# Shaping a nanobody against a bacterial monooxygenase

A surface that mixes charged and oily side chains poses a double problem: a binder must cover the nonpolar patches without stranding charges away from water. The target here, an antibiotic biosynthesis monooxygenase from Rhodanobacteraceae (possibly one domain of it), presents such a surface, with arginines and acidic residues lying among methionines and aromatic rings.

Target sequence: MATALSVSPALSVFRIDRFTVPEKALGRFVAQLRQTQQALDLLPGCLQNLVLTQPAVEGAYGVMTVVEWADEDAFVEARAVMRRTYDEVSFDPMAFMTELGVTADMGTYHRLIGM

Starting nanobody sequence: QVQLQESGGGLVAAGGSLRLSCAASGNSISSYMVGWYRQAPGKERELVASIMDPGNTNYADSVKGRFTISRDNAKNTVYLAMASLKPEDTAVYYCAAGKVLLGGVDLGNERDVDYWGQGTQVTVSS

The predicted pose of the binder on its target:
Amino acid sequence: MATALSVSPALSVFRIDRFTVPEKALGRFVAQLRQTQQALDLLPGCLQNLVLTQPAVEGAYGVMTVVEWADEDAFVEARAVMRRTYDEVSFDPMAFMTELGVTADMGTYHRLIGM
Amino acid sequence: QVQLQESGGGLVAAGGSLRLSCAASGNSISSYMVGWYRQAPGKERELVASIMDPGNTNYADSVKGRFTISRDNAKNTVYLAMASLKPEDTAVYYCAAGKVLLGGVDLGNERDVDYWGQGTQVTVSS
Repeated sequence: MATALSVSPALSVFRIDRFTVPEKALGRFVAQLRQTQQALDLLPGCLQNLVLTQPAVEGAYGVMTVVEWADEDAFVEARAVMRRTYDEVSFDPMAFMTELGVTADMGTYHRLIGM
Repeated sequence: QVQLQESGGGLVAAGGSLRLSCAASGNSISSYMVGWYRQAPGKERELVASIMDPGNTNYADSVKGRFTISRDNAKNTVYLAMASLKPEDTAVYYCAAGKVLLGGVDLGNERDVDYWGQGTQVTVSS
């Protein structure tokens, strides 16, 4: 697997998701998230894959995922694979998060160039 | 397979209001982030507003405070309420949907859009 040190940052696409996870739901949420992140690690163009946690505040944990894709085509292919995978096992991430009381802030980032 | 059909466009005077509707058929929209794009003649298509679930909405700076996106999953429909319309809001408005995945979804990236509507024309006269 290529690392961040081996790839030009000008084309990289970062998908950064922040989840707010109720304490009671943490075990179930992390188990599913781990399966997803492990699958992403195996896909072409995945350059970084971090799962970060923040201690619980008022009964909810912060969980953040940071995934770097080598370029937009790698990300597009990864999205297609994951969508098909979830469909094959009838997994609906939106319904799952709603059931668990998990909320998410999902975004796309690129390296800041020319500072 | 999801099909999206926009309605509610038309001709309106500056300062007026319109409400666009995006009705989904073929499957439930509840698993999707849904948004509205617009494209004015000779311009790039731009995301105007998006909604994932209640309390998770985003707006382009040019429409903040004037446009409100909402969804009604029971009716399989998403709405864009547009107020204080300006001539520069003139465009074809497109409904867009992207499947929510744990690997993320961001309708600001057109590559995340799985389904597009046909578009509805909004014309704001000066």

Residues are numbered sequentially along each chain, not by an antibody scheme. No binder here has been made or tested; all structures and binding effects are predictions.

The nanobody engages the target through its three binding loops, chiefly CDR3. Each variant is built on the baseline, the best design so far, and compared with it.

## 1. S31F, G103L and R111I

With S31F in CDR1 and G103L and R111I in CDR3, predicted binding is much weaker. In the baseline, binder Ser31 hydrogen-bonds to target Asp92, binder Gly103 lightly brushes target Arg15, Asp17 and Thr36, and binder Arg111 forms a salt bridge with target Asp73. The variant has no reliable modelled placement. Lost polar partners or crowding at the glycine could be responsible, but the three replacements cannot be judged separately.

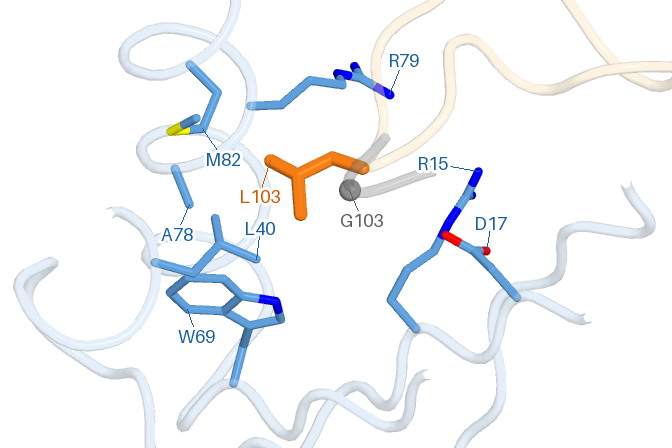
G103L near target Arg15, Asp17 and Arg79, with the old side chain gray, the new one orange and target residues blue. In every panel, a dashed line is a polar contact in that particular model; some don't hold up in repeat predictions, and the text doesn't count them.

## 2. D106Q

The CDR3 replacement D106Q underperforms badly in silico. Binder Asp106 hydrogen-bonds to both the backbone and side chain of target Thr108. Glutamine, longer and uncharged, bonds to target Arg15 and Arg79 instead, while binder Asp112 loses its salt bridge to target Arg15. The new contacts apparently do not compensate for the disturbed arrangement.

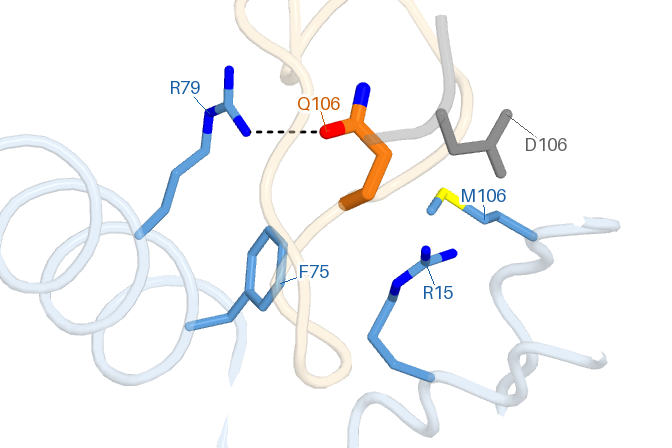
D106Q with target Arg15, Phe75, Arg79 and Met106, the old binder laid onto the new pose.

## 3. D106E

D106E, at the same position, is predicted to be strongly deleterious. Glutamate keeps the charge, yet only grazes target Arg15, Gly107 and Thr108, and the hydrogen bonds to Thr108 disappear. Since glutamine and glutamate are each one methylene longer than aspartate, reach probably matters here, and charge alone is not enough.

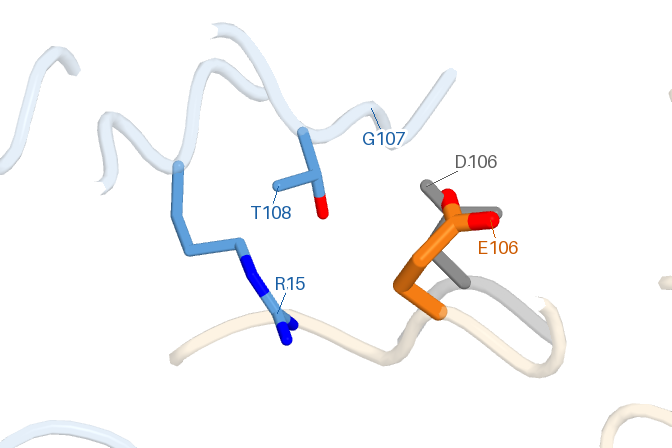
D106E beside target Arg15, Gly107 and Thr108.

## 4. Y32W

In CDR1, Y32W is predicted to destabilize the complex severely. Binder Tyr32 hydrogen-bonds to target Arg83. Tryptophan lacks the hydroxyl and has a larger ring system that may not fit, although the modelled complex is too uncertain to show what happens.

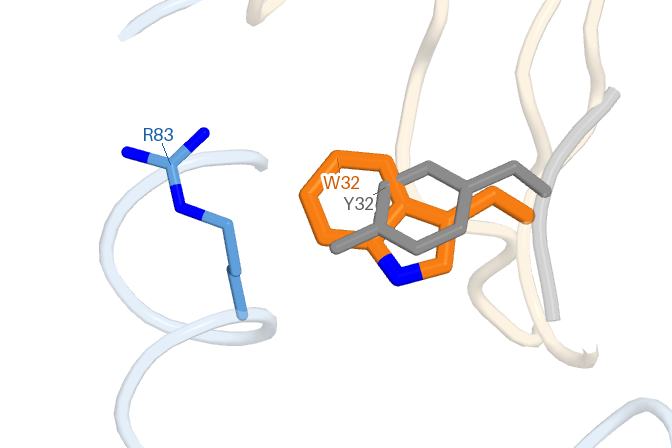
Y32W next to target Arg83.

## 5. Y115P

Y115P, at the end of CDR3, makes predicted binding far weaker. Binder Tyr115 also hydrogen-bonds to target Arg83. Proline removes the ring and hydroxyl and restricts the backbone, so it may distort the base of the loop. No dependable pose emerges to test that idea.

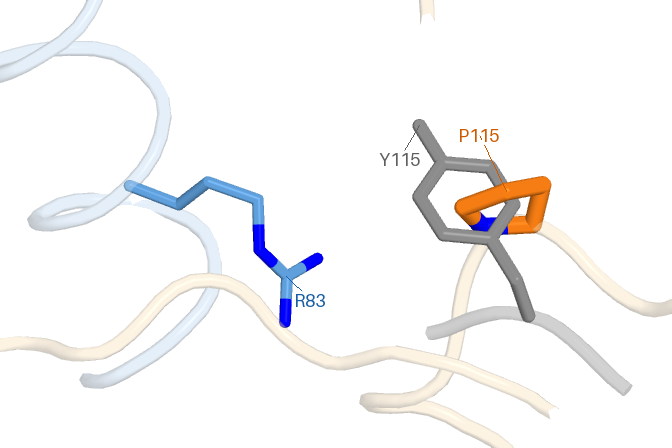
Y115P next to target Arg83.

## 6. S31R, K99Y and R111L

The variant combining S31R in CDR1 with K99Y and R111L in CDR3 outperforms the baseline in silico. Where binder Ser31 made a hydrogen bond to target Asp92, arginine forms salt bridges with both Asp87 and Asp92 and bonds to the backbone of Phe91. Binder Tyr99 keeps the lysine's contacts with target Arg79 and Arg83, adding packing against Tyr86 and a hydrogen bond to Asp87. Binder Leu111 gives up the salt bridge to target Asp73 and rests against Glu72 and Phe75.

Elsewhere, binder Tyr32 switches from bonding with target Arg83 to lying against it, and CDR2 loses its contacts with target Ala104. A cation between two carboxylates and a ring against a tyrosine are both plausible gains, but no replacement can take sole credit. All three enter the baseline.

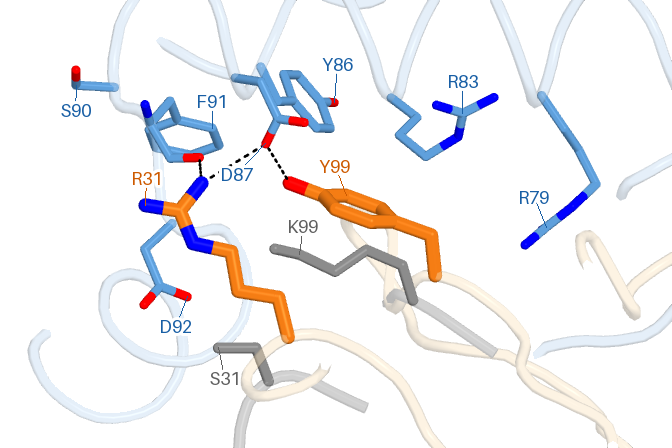
K99Y and S31R among target Arg79, Arg83, Tyr86, Asp87, Phe91 and Asp92.

## 7. V100Y

V100Y in CDR3 is predicted to be beneficial. In the current baseline, binder Val100 only just reaches target Pro93, whereas tyrosine lies against both Pro93 and Met94. The broad ring probably covers nonpolar surface that valine leaves exposed. This replacement is carried forward too.

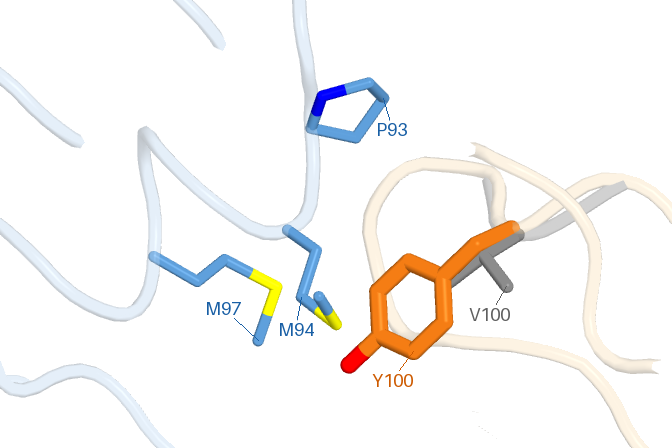
V100Y beside target Pro93, Met94 and Met97.

## 8. L111E

Predicted binding is much weaker with L111E in CDR3. Binder Leu111 sits against target Glu72 and Phe75. Glutamate gives up that packing and brings a negative charge close to Glu72, so repulsion is a likely cause. The baseline keeps its leucine.

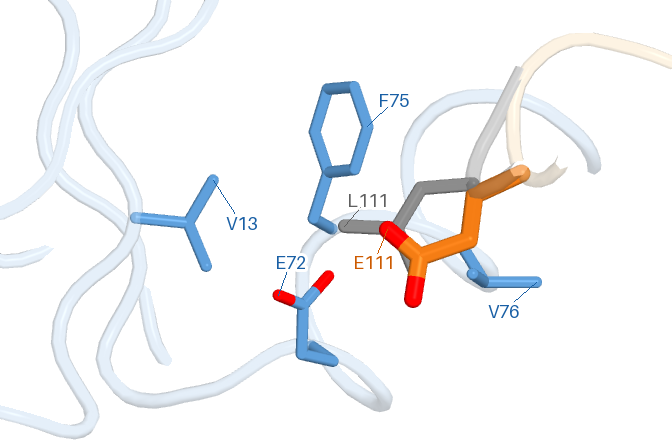
L111E among target Val13, Glu72, Phe75 and Val76.

## 9. D112S

The CDR3 replacement D112S is predicted to be neutral. Binder Asp112 meets target Arg79 through a salt bridge, packing and a backbone hydrogen bond, and serine retains only the last. The carboxylate thus seems dispensable, perhaps because binder Asp114 also pairs with that arginine. Offering no gain, the serine is not adopted.

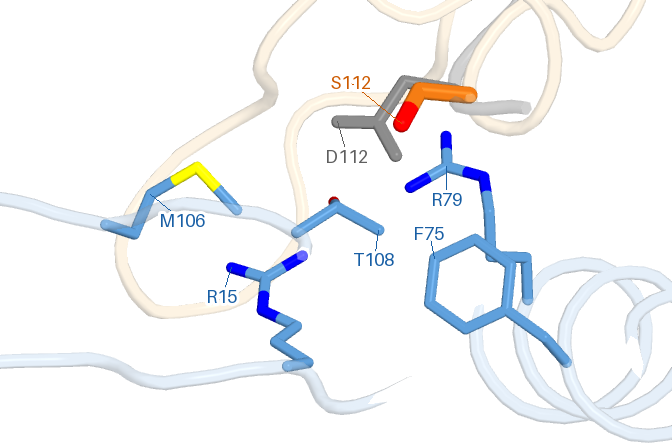
D112S with target Arg15, Phe75, Arg79, Met106 and Thr108.

## 10. R31K, G103L and G104T

Together, R31K in CDR1 and G103L and G104T in CDR3 are predicted to destabilize the complex greatly. In the baseline, binder Arg31 bridges two target aspartates, Gly103 lies close to target strand residues, and Gly104 makes a backbone hydrogen bond to target Arg15. Lysine offers fewer hydrogen-bond donors, and replacing the glycines adds bulk and reduces flexibility. The variant cannot be placed with confidence. G103L appears in variant 1 as well, which makes it a suspect, but it is not isolated in either.

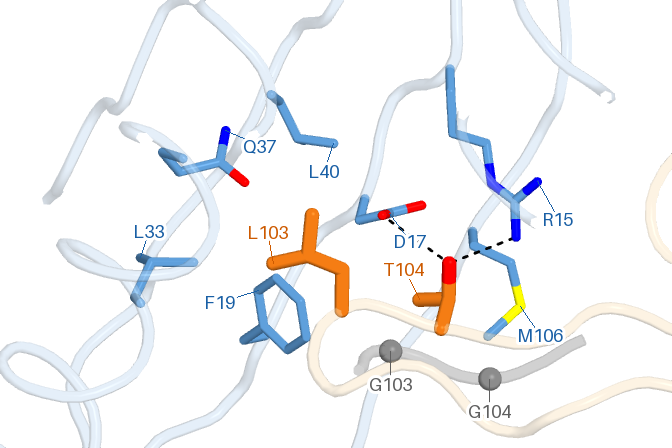
G103L and G104T near target Arg15, Asp17, Phe19, Leu33 and Met106.

## 11. D114W

D114W in CDR3 underperforms by a wide margin in silico. Binder Asp114 forms salt bridges with target Arg79 and Arg83. Tryptophan cannot balance either charge and needs far more room. Either effect could explain why no trustworthy pose is found.

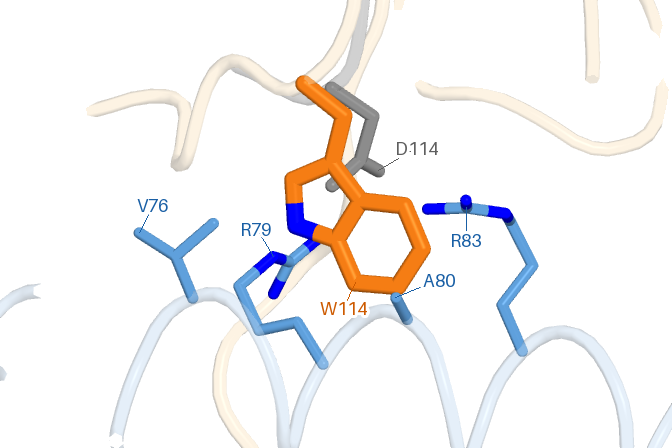
D114W with target Val76, Arg79, Ala80 and Arg83, the variant laid onto the earlier design's pose.

## 12. L101A

With L101A in CDR3, predicted binding falls sharply. Binder Leu101 nestles against Arg79, Met82 and Tyr86 of a target helix, while alanine merely grazes target Pro93. Binder Tyr99 also loses its hold on target Asp87. The leucine appears both to fill a nonpolar space and to help position its neighbours.

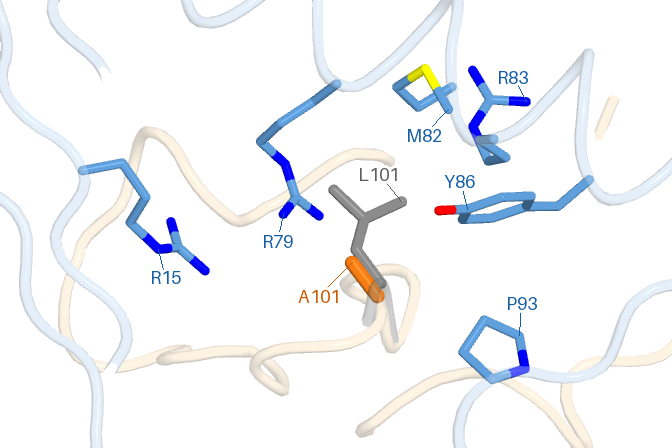
L101A among target Arg79, Met82, Arg83, Tyr86 and Pro93.

## 13. L102K

L102K, one position along CDR3, is predicted to be highly deleterious. Binder Leu102 occupies a hydrophobic pocket formed by target Phe19, Leu33, Pro93 and Met97. Lysine gains a salt bridge with target Asp17 and a hydrogen bond to Thr65, but leaves Pro93 and Met97. Those polar contacts probably fail to repay the cost of burying a charge.

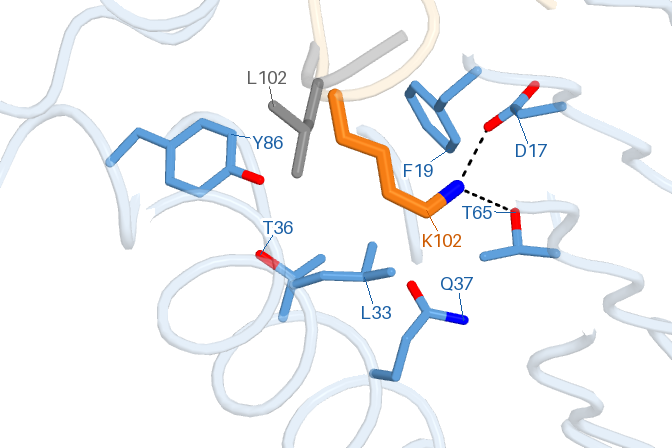
L102K with target Asp17, Phe19, Leu33, Thr36, Gln37 and Thr65.

## 14. L102Y

L102Y also gives far weaker predicted binding. Tyrosine reaches target Phe29, Phe91 and Phe96 and hydrogen-bonds to the backbone of Phe29. Like lysine, however, it loses the leucine's contacts with target Pro93 and Met97 and the backbone bond to Arg15. Both results suggest that this pocket rewards a particular fit more than additional contacts.

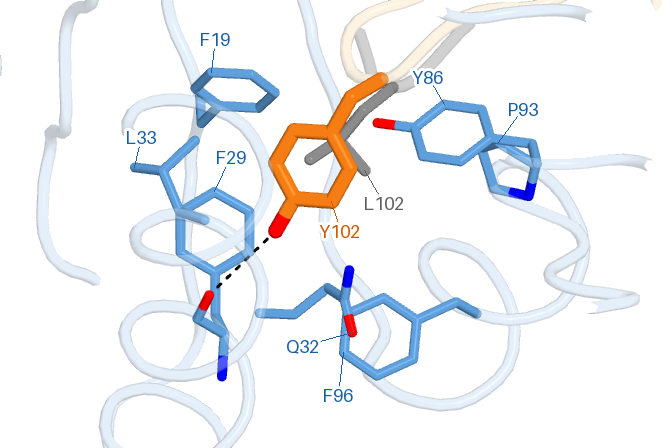
L102Y among target Phe19, Phe29, Gln32, Leu33, Pro93 and Phe96.

## 15. Y32F, Y99V and L111F

Combining Y32F in CDR1 with Y99V and L111F in CDR3 is predicted to destabilize the complex severely. Phenylalanine removes the hydroxyl of binder Tyr32, which lies against target Arg83. Valine removes the ring and hydroxyl with which binder Tyr99 engages target Tyr86 and Asp87, and position 111 grows bulkier beside target Phe75. With three replacements and no reliable pose, the cause remains open.

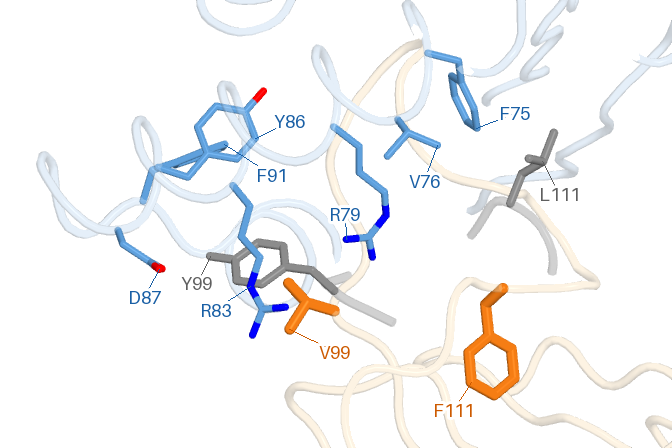
Y99V and L111F with target Phe75, Val76, Arg79, Arg83, Tyr86 and Asp87.

## 16. N109E

N109E in CDR3 underperforms in silico. Binder Asn109 hydrogen-bonds to target Thr108, which glutamate scarcely reaches. That bond also disappears in the neutral D112S variant, so its loss is unlikely to be the whole explanation. Here binder Leu102 and Gly104 additionally lose their backbone bonds to target Arg15, suggesting a wider shift of the loop. The baseline stands.

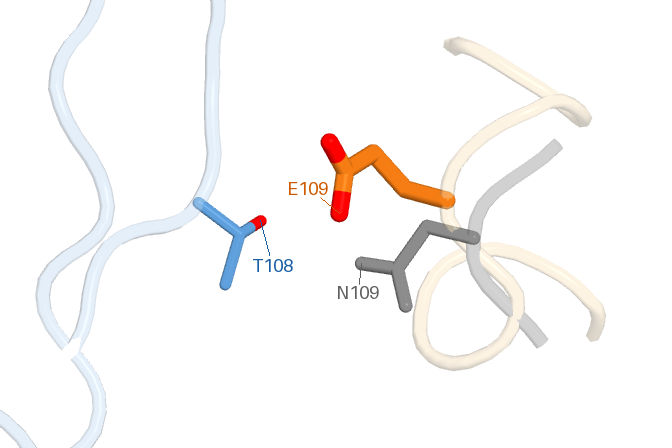
N109E beside target Thr108.

## What the target asks of a binder

The best design is variant 7, carrying S31R, K99Y, V100Y and R111L. It far outperforms the starting nanobody in silico, and its interface is modelled with confidence.

Final sequence: QVQLQESGGGLVAAGGSLRLSCAASGNSISRYMVGWYRQAPGKERELVASIMDPGNTNYADSVKGRFTISRDNAKNTVYLAMASLKPEDTAVYYCAAGYYLLGGVDLGNELDVDYWGQGTQVTVSS

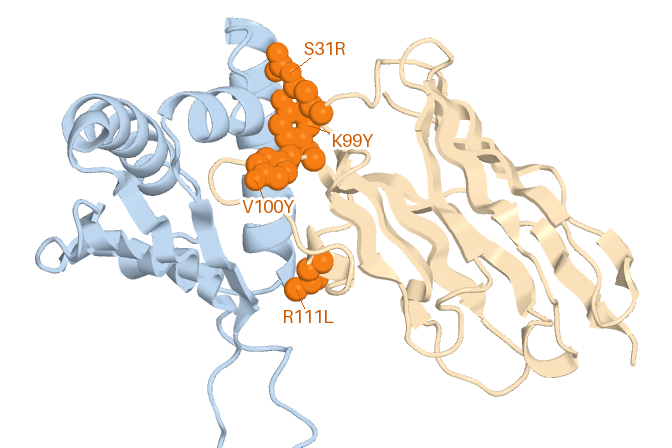
The final complex, with the target pale blue, the binder pale orange and side chains that differ from the start as orange spheres.

The predictions favor a well-fitted nonpolar centre in CDR3. Binder position 100 benefits from an aromatic ring over target Pro93 and Met94, position 101 needs leucine-like bulk against target Met82 and Tyr86, and position 102 prefers leucine in the pocket beside target Phe19 and Leu33.

Around this centre, they favor complementary charges and rings: binder Asp114 between target Arg79 and Arg83, and binder Tyr32 and Tyr115 against that same Arg83. Binder Arg31 and Tyr99 near target Asp87, and binder Leu111 against target Phe75, are supported as a group. Short polar residues suit binder positions 106 (varied only in the starting design) and 109, while position 112 tolerates serine.

The replacements to avoid, according to the predictions, are a small side chain at binder position 101, lysine or tyrosine at 102, an acid at 111 facing target Glu72, tryptophan at 32 or 114, and proline at 115. The glycines at binder positions 103 and 104 are prudently kept, although neither is varied alone. A new salt bridge or hydrogen bond is no assurance of stronger predicted binding when it comes at the expense of fit.